# Nanobody substitutions at the interface with a DUF6817 domain-containing protein

Target, a bacterial DUF6817 domain-containing protein: MEARPILSAASGPLTTLLHHLGAAGVTHSGRTLLEHLAGTAALLRQWGCSEHVAAAGMYHSIYGTNAFSFACQSPQLREEIVAAIGREAEHLVYLFAISHRPSAWLTAFHEGSVVSRLDGSRHPVTGEQLRELIAIECANLVEQGAVAGFVEALLKLPASHRQALISAEVHEGIIQLTEERTK

Starting nanobody, numbered sequentially along the chain: QVQLQESGGGLVQAGGSLRLSCAASERTSSILLMGWFRQGPGKEREFAAAITWSDGKTYYADSVKGRFTISRDNDKNTVYLQMNSLKPDDTAVYYCAALTLGRDEEYDDFYLRLYWGQGTQVTVSS

The two are predicted to dock like this:
């Protein structure tokens, strides 16, 4: 899979600007935004996740992570992203953006809903969606080498507890990559 | 919280020129790209031009290529749009847009924000 699904057909102002940004490349501290996003999507595919999960990984930061940045969450903006990656993927991106990561998802396994960190609203979720969100966060962190927190804690869980949160393929993929980086 | 301030709009005869400016006030986020969109009477907002901040590459809609030139001053977080050979069809409200990147240290992630100016009217009379 190519490193450029974020460069799919432009459907509005944001996707138009992202298309041009991808053509130029962005450089900071030795890594670019597009390399990180493409790498996140690539890990999810390598770990056996479906295409809508990989697409959500590619777009996981599009809505931002604080209340002010959600000025870009107008219905028009969300439909622009839906047109680019489909509703199922966009819904994961939306849930990812509104969540206090990862605690909102761990709580949601018991409550059946994600509580938005932005306004307290409740959003129904399935266990499968929660595992998908956790996989996306793992790919985000692992791609950056940021494994000392949540990823490390996840790997230390007993297998029975860990299996509720991530698939065997995701677990194996994380182990392989973290071993390569510590060599 | 980026504020975008456009200036330079106005009334001009066909064949004339105008130069638009847009200054961004943000200090805590990195600008990735700035650009201009326009919205003519009864039309959807459409892309006109953009410039990437890191390497200065420029992009234009086909309808403005060869007539419009976008440029930047990184030190002032300002973008300029030189509009030459203006046509009545160029009449529109021109909106500055900025795409910025921030880092969320709490989540070991980053975020994108798209900011818009209030718009500046360009009217090209025949």
């Amino acid at each position: 899979m190519e490193a450029r699904p974020i460069l799919s057909a432009a459907s509005g102002p944001l996707t138009t600007l992202l298309h041009h940004l991808g053509a130029a490349g962005v450089t900071h501290s030795g890594r670019t935004l597009l390399e990180h996003l493409a790498g996140t999507a690539a890990l999810l595919r390598q770990w056996g996740c479906s295409e809508h999960v990989a697409a959500a990984g590619m777009y996981h930061s599009i809505y931002g992570t604080n209340a002010f940045s959600f000025a870009c969450q107008s219905p028009q903006l969300r439909e622009e992203i839906v047109a680019a990656i489909g509703r199922e993927a966009e819904h994961l991106v939306y849930l990812f953006a509104i969540s206090h990561r990862p605690s909102a998802w761990l709580t949601a396994f018991h409550e059946g809903s994600v509580v938005s960190r932005l306004d307290g609203s409740r959003h129904p979720v399935t266990g499968e969606q929660l595992r998908e969100l956790i996989a996306i966060e793992c790919a985000n962190l692992v791609e950056q080498g940021a494994v000392a927190g949540f990823v490390e804690a996840l790997l230390k869980l007993p297998a029975s507890h860990r299996q509720a949160l991530i698939s065997a393929e995701v677990h194996e993929g994380i182990i392989q990559l973290t071993e390569e980086r510590t060599k | 919280q980026v504020q975008l301030q456009e200036s330079g709009g106005g009334l001009v005869q066909a064949g004339g020129s105008l130069r638009l400016s847009c200054a961004a006030s943000e200090r805590t986020s990195s600008i990735l790209l700035m650009g201009w969109f326009r919205q003519g009477p009864g039309k959807e907002r459409e892309f006109a031009a953009a410039i990437t901040w890191s390497d200065g590459k420029t992009y234009y809609a086909d309808s403005v290529k060869g007539r419009f030139t976008i440029s930047r001053d990184n030190d002032k977080n300002t973008v300029y749009l030189q509009m030459n050979s203006l046509k009545p069809d160029d009449t529109a409200v021109y909106y500055c847009a900025a795409l910025t990147l921030g880092r969320d240290e709490e989540y070991d992630d980053f975020y994108l924000r798209l900011y818009w100016g209030q718009g500046t009217q360009v009217t090209v009379s025949s």

All structures and effects described here were computed, and none came from a binding experiment.

## The CDR3 loop

In step 1, the binder carrying p.Tyr107Arg/p.Asp108Glu was predicted to bind more weakly than the starting design. Tyr107 had rested against target His100 and Arg101, and the backbone of Asp108 had hydrogen-bonded to target Gln144. The variant could not be placed reliably on the target and was dropped. An arginine facing target Arg101 may have been repelled, but the two substitutions were not separated.

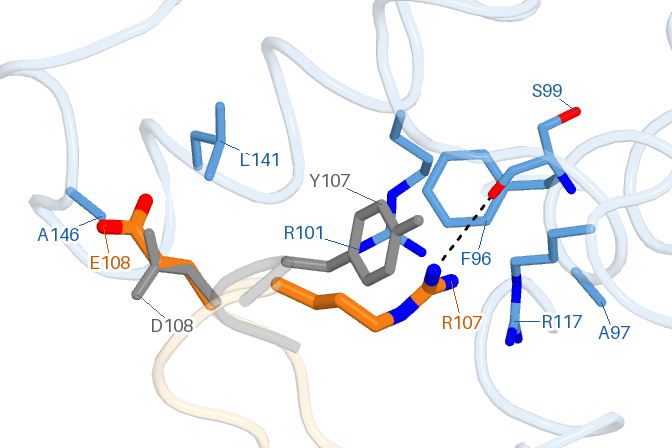
Close-up of p.Tyr107Arg/p.Asp108Glu near target Arg101, Arg117 and Leu141, with old side chains in gray, new ones in orange and target residues in blue. Here and below, any dashes link polar atoms that lie close in one sampled model; the discussion ignores those that don't recur across predictions.

Step 2 introduced p.Leu112Pro, and predicted affinity was much higher. Leu112 had touched target Leu18 and Leu33, whereas the proline lay against Leu33 and Ile62. Nearby, binder Leu99 reached target Leu18, the Asp108 backbone bonded to target Asn140, and Asp109 bonded to target His36, although Phe110 lost contact with target Leu33. Proline restricts backbone rotation, so it may have held CDR3 in a shape that fitted better. This variant became the best design so far.

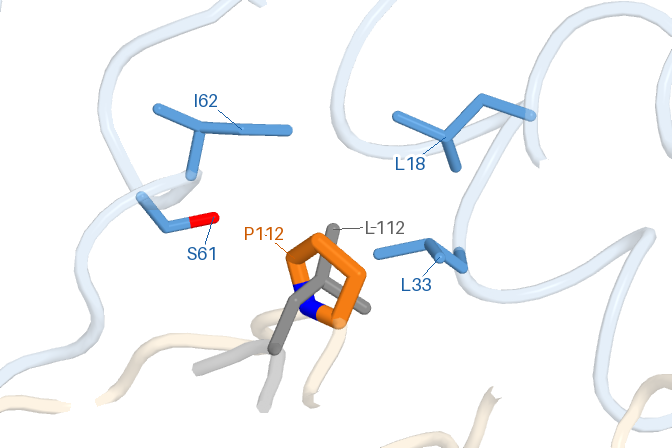
Close-up of p.Leu112Pro with target Leu18, Leu33, Ser61 and Ile62.

## CDR2 and CDR1 beside target residues 17–29

Step 3 tested p.Ser54Thr, which was predicted to be severely damaging. Binder Ser54 had only grazed target Val26, Thr27 and His28, yet the threonine variant had no dependable binding mode. Such slight contacts did not explain the loss, though branching next to the backbone may have strained CDR2. Serine was retained.

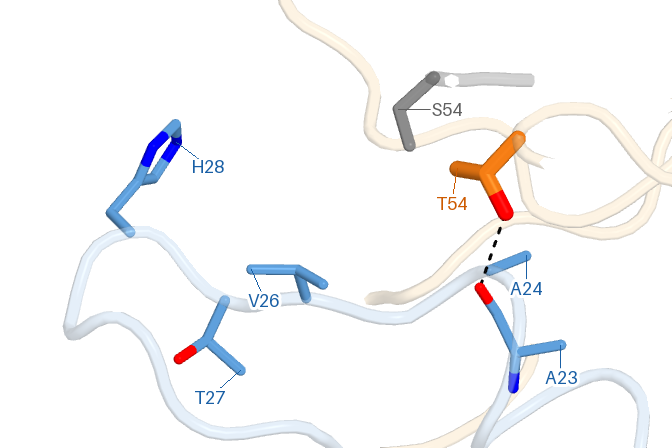
Close-up of p.Ser54Thr with target Val26, Thr27 and His28.

With p.Ser54Glu/p.Tyr59Arg in step 4, the binder was predicted to bind more tightly. Unlike serine, Glu54 formed hydrogen bonds to the backbone of target His28 and Ser29 and to the Ser29 side chain. Tyr59 had covered target His20 and Ala24 and bonded to the Ala24 backbone; Arg59 stayed against His20 and bonded to the Ala23 backbone instead. The long, hydrogen-bond-accepting glutamate seemed well suited to this polar spot, but either substitution could have contributed. Both were carried forward.

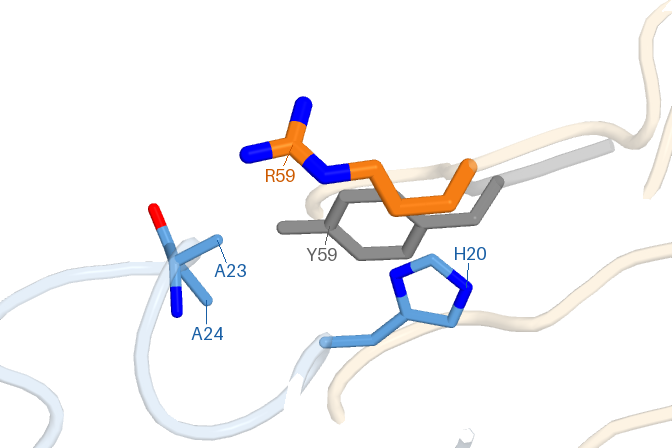
Close-up of p.Tyr59Arg with target His20, Ala23 and Ala24.

Step 5 combined p.Leu33Ala/p.Arg59Phe and gave a lower predicted affinity. Binder Leu33, in CDR1, had nestled against target Leu17 and Leu21, while the shorter alanine made no lasting contact. Phe59 spread over target His20, Ala23 and Ala24 but could not form the arginine's hydrogen bond. Either the uncovered hydrophobic patch or the missing bond may have been responsible, and neither substitution was kept.

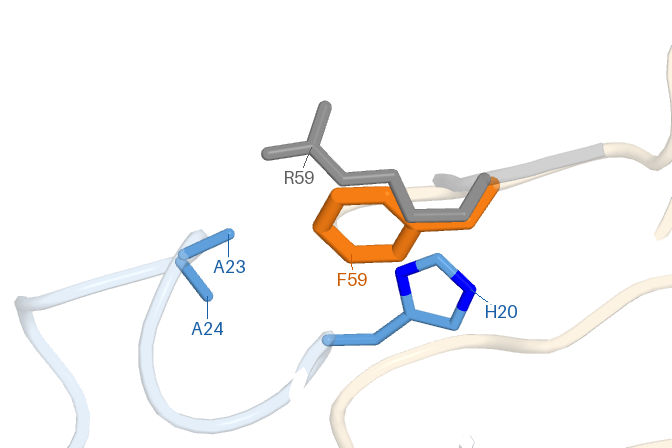
Close-up of p.Arg59Phe with target His20, Ala23 and Ala24.

## CDR3 residues 101–110

In step 6, p.Phe110Gly was predicted to weaken binding greatly. The binder's phenylalanine had sat against target Thr32, His36 and Gln144, with its backbone bonded to target Ser61. With glycine, no convincing complex emerged. Removing the side chain probably both left a cavity and loosened the loop, and the variant was discarded.

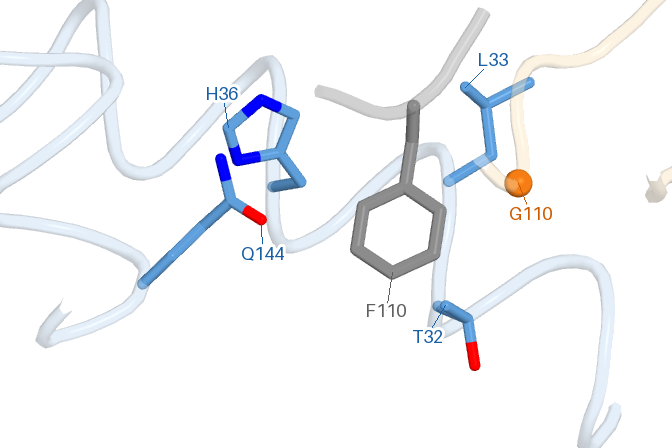
Close-up of p.Phe110Gly, overlaid on the earlier design's pose, with target Thr32, Leu33, His36 and Gln144.

Step 7 brought in p.Leu101Asn/p.Asp104Ala, for which predicted affinity was far lower. Binder Leu101 had leaned on target Thr32 and Leu33, and Asp104 had hydrogen-bonded to target Thr65 and the Asn66 backbone. The variant's position on the target was uncertain, and it was set aside. Asparagine is a poor partner for leucine, and an alanine side chain cannot hydrogen-bond, so either change could have caused the loss.

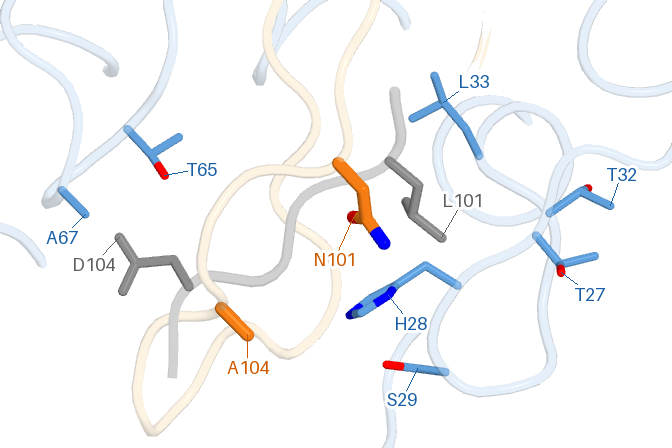
Close-up of p.Leu101Asn/p.Asp104Ala with target Thr32, Leu33, Thr65 and Ala67.

In step 8, p.Asp108Asn/p.Phe110Leu was predicted to be tolerated, with no clear gain or loss. Asn108 preserved the backbone bonds to target Asn140 and Gln144 and touched Leu141 in place of Ala146. Leu110 kept target His36 and the bond to Ser61 but no longer reached Thr32 or Gln144. Binder Tyr107 picked up target His100, while Arg103 lost its bond to Gln144. Position 108 apparently did not need a charge, and an aliphatic side chain could serve at 110 where glycine had not. The best design so far was unchanged.

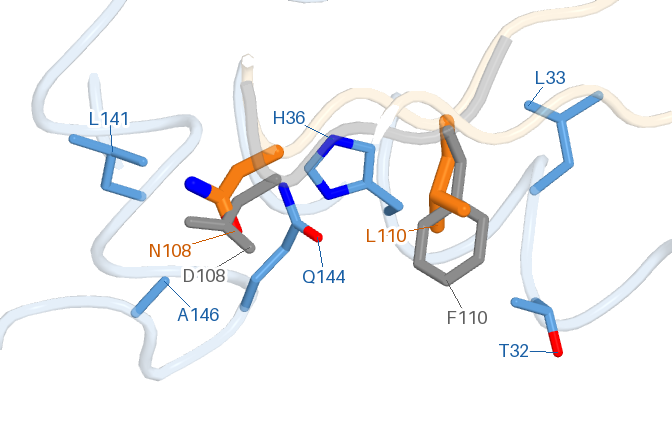
Close-up of p.Asp108Asn/p.Phe110Leu with target Thr32, His36, Leu141, Gln144 and Ala146.

Step 9 made the substitution p.Tyr107Phe, which left predicted affinity about the same. The tyrosine had lain against target Asn66 and Arg101; the phenylalanine lay against Arg101 and Arg117, and binder Asp108 lost contact with target Ala146. Aromatic rings often stack on arginine, and here the ring seemed sufficient without its hydroxyl. Tyrosine stayed in the design.

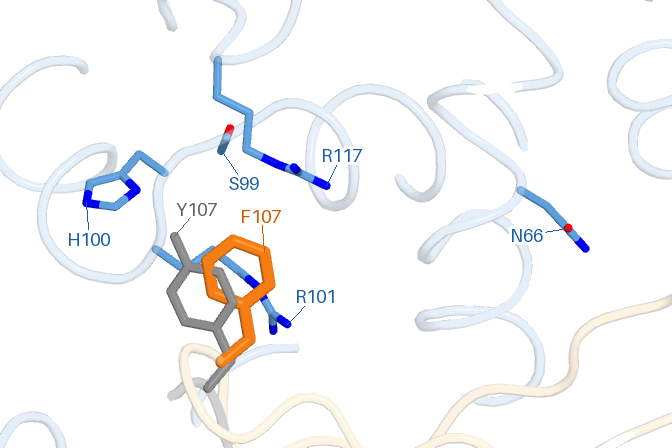
Close-up of p.Tyr107Phe with target Asn66, Arg101 and Arg117.

The step 10 variant, p.Asp104Tyr/p.Tyr107Asp, was predicted to bind much more weakly. Tyr104 gave up the aspartate's bonds to target Thr65 and Asn66 and merely brushed Phe68. Asp107 took over those bonds, touched target Ala67 and bonded through its backbone to Arg101, but no ring remained against that arginine. The backbone of binder Asp108 also lost its bond to target Asn140. Moving the aspartate may have pulled the loop out of register, and the pair was rejected.

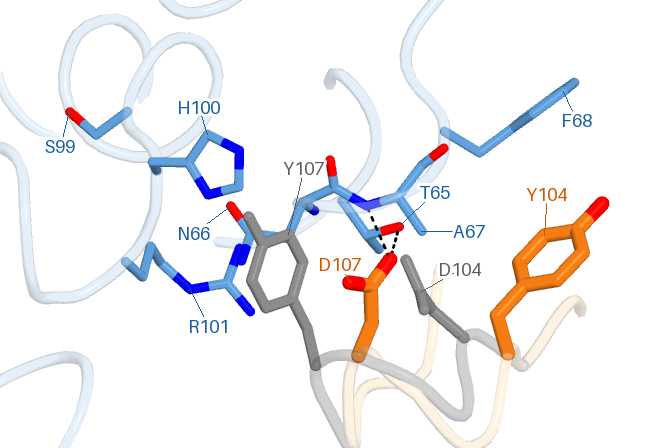
Close-up of p.Asp104Tyr/p.Tyr107Asp with target Thr65, Asn66, Ala67, Phe68 and Arg101.

## Contacts shared between CDR2 and CDR3

Step 11 examined p.Glu54Met/p.Leu101Tyr, a pair predicted to be highly damaging. Methionine could not reproduce the glutamate's bonds to target His28 and Ser29, and tyrosine may have been too bulky for the leucine's place beside target Thr32 and Leu33. The variant yielded no trustworthy complex in which to examine either idea and was not kept.

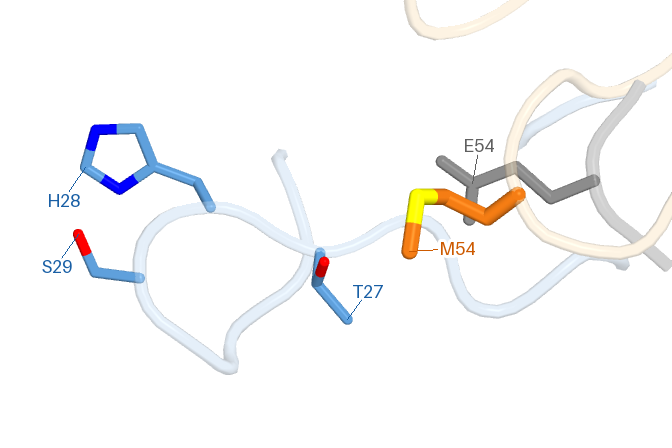
Close-up of p.Glu54Met with target Thr27, His28 and Ser29.

In step 12, p.Thr52Met/p.Phe110Tyr was predicted to be advantageous. Binder Thr52 had scarcely reached target Ala24, whereas the longer methionine settled against both Leu21 and Ala24. Tyr110 retained the phenylalanine's contacts with target Thr32, His36, Gln144 and Ser61. Binder Arg59 moved its hydrogen bond from the target's Ala23 backbone to His20. Fuller coverage of the hydrophobic helix was a plausible cause of the gain, although the methionine was never tested alone. This variant became the best design so far.

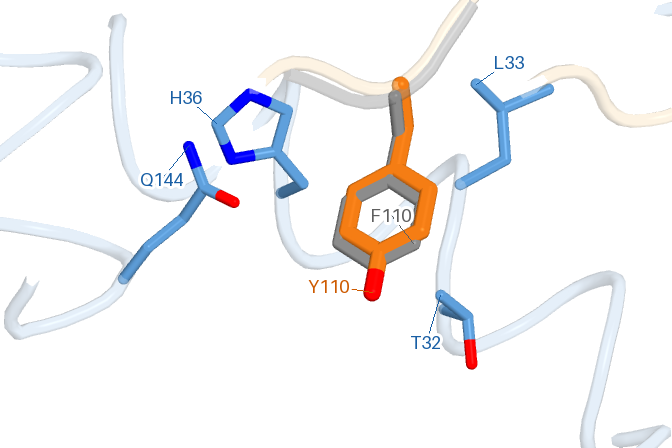
Close-up of p.Phe110Tyr with target Thr32, Leu33, His36 and Gln144.

Step 13 applied p.Lys57Ser/p.Pro112Leu, and predicted affinity fell sharply. Binder Lys57 had rested on target Ala24 and bonded to its backbone, but serine hardly touched it. Leu112 exchanged target Ile62 for Leu18, kept Leu33 and formed a backbone bond with Ser61. Binder Met52 gained target His20 and Tyr110 gained target Leu33. However, Leu99 lost target Leu17, Leu101 lost Thr32, and Asp109 lost the His36 bond that had appeared with the proline. Step 2 suggested that removing the proline was costly, though losing the lysine may have added to the effect. Both earlier residues were retained.

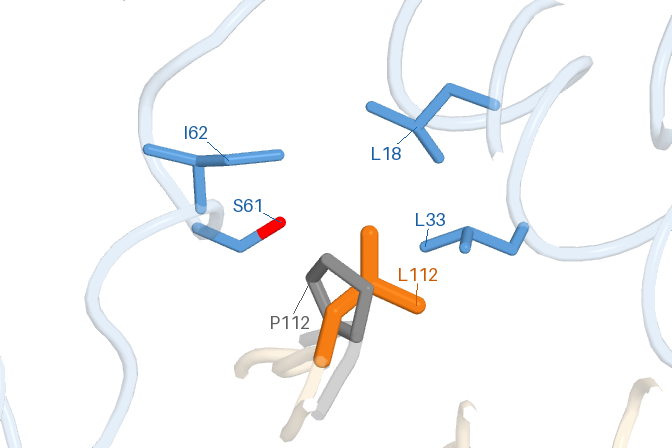
Close-up of p.Pro112Leu with target Leu18, Leu33, Ser61 and Ile62.

## CDR1 and CDR2 on the helix and adjoining loop

With p.Leu33Gln in step 14, the binder was predicted to bind far more weakly. Its leucine had fitted against target Leu17 and Leu21, and the glutamine variant had no well-defined binding mode. Although similar in size, glutamine would bring a polar amide to a surface offering it little hydrogen bonding. The substitution was dropped.

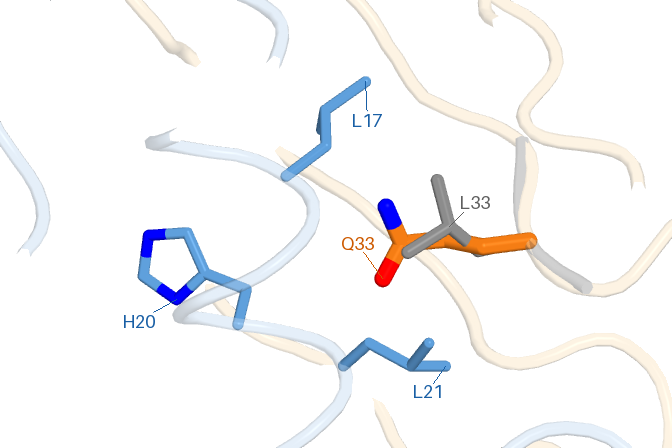
Close-up of p.Leu33Gln, overlaid on the earlier design's pose, with target Leu17, His20 and Leu21.

Step 15 tried p.Leu33Asp, for which predicted affinity was much lower. This variant could not be positioned reliably either and was discarded. Burying a carboxylate against target Leu17 and Leu21 would be costly, since it must shed water without gaining a partner. The alanine variant of step 5 had fared less badly, suggesting that polarity here was more harmful than lost bulk.

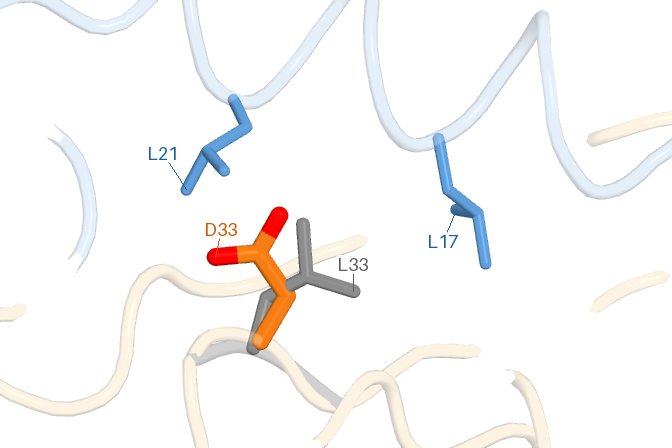
Close-up of p.Leu33Asp, overlaid on the earlier design's pose, with target Leu17 and Leu21.

In step 16, p.Glu54Leu was predicted to be very damaging. Binder Glu54 had touched target Thr27 and bonded to His28 and Ser29, while the leucine variant gave no credible complex and was rejected. Lost bonds were probably only part of the reason, because serine had been accommodated without them. The results with threonine, methionine and leucine hinted that this site disfavored added nonpolar bulk.

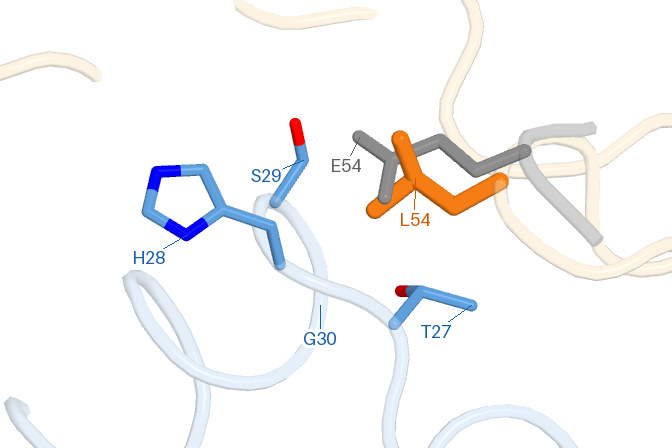
Close-up of p.Glu54Leu with target Thr27, His28, Ser29 and Gly30.

## What the predictions favor against this target

The best design overall came from step 12 and carried p.Thr52Met/p.Ser54Glu/p.Tyr59Arg/p.Phe110Tyr/p.Leu112Pro. It had a confidently modelled interface and was predicted to bind much more tightly than the starting nanobody.

Its sequence: QVQLQESGGGLVQAGGSLRLSCAASERTSSILLMGWFRQGPGKEREFAAAIMWEDGKTRYADSVKGRFTISRDNDKNTVYLQMNSLKPDDTAVYYCAALTLGRDEEYDDYYPRLYWGQGTQVTVSS

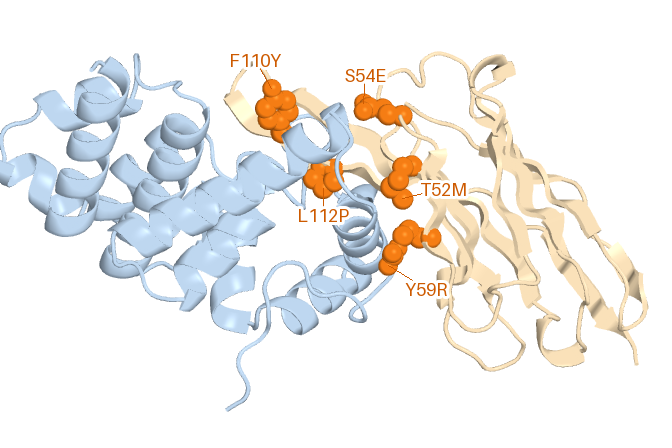
The final complex, with the target in pale blue, the binder in pale orange and side chains that differ from the start as orange spheres.

The predictions favored hydrophobic cover for the target helix bearing Pro13, Leu17 and Leu21. Binder Leu33 had the strongest support, with Met52 alongside it and the untested Phe37, Phe47, Leu99, Leu114 and Trp116 extending the patch. At the polar edge, they favored Glu54 against target His28 and Ser29, with Lys57 and Arg59 bonding to target Ala24 and His20, although these residues were introduced, or in the case of Lys57 replaced, only in pairs.

In CDR3, Pro112 gave the only gain traced to a single substitution. The preferred loop also had a large hydrophobic or aromatic side chain at 110 and an aromatic ring at 107 against target Arg101. Leu101 beside target Leu33 and Asp104 at target Thr65 appeared worth keeping, on the evidence of paired changes. Position 108 bonded through its backbone and accepted asparagine. Asp109 linked target His36, His60 and Arg101 but was never varied.

The predictions argued against polar or charged residues at binder position 33, threonine or leucine at 54, glycine at 110 and a return to leucine at 112. Paired substitutions also cast doubt on charged residues at 107.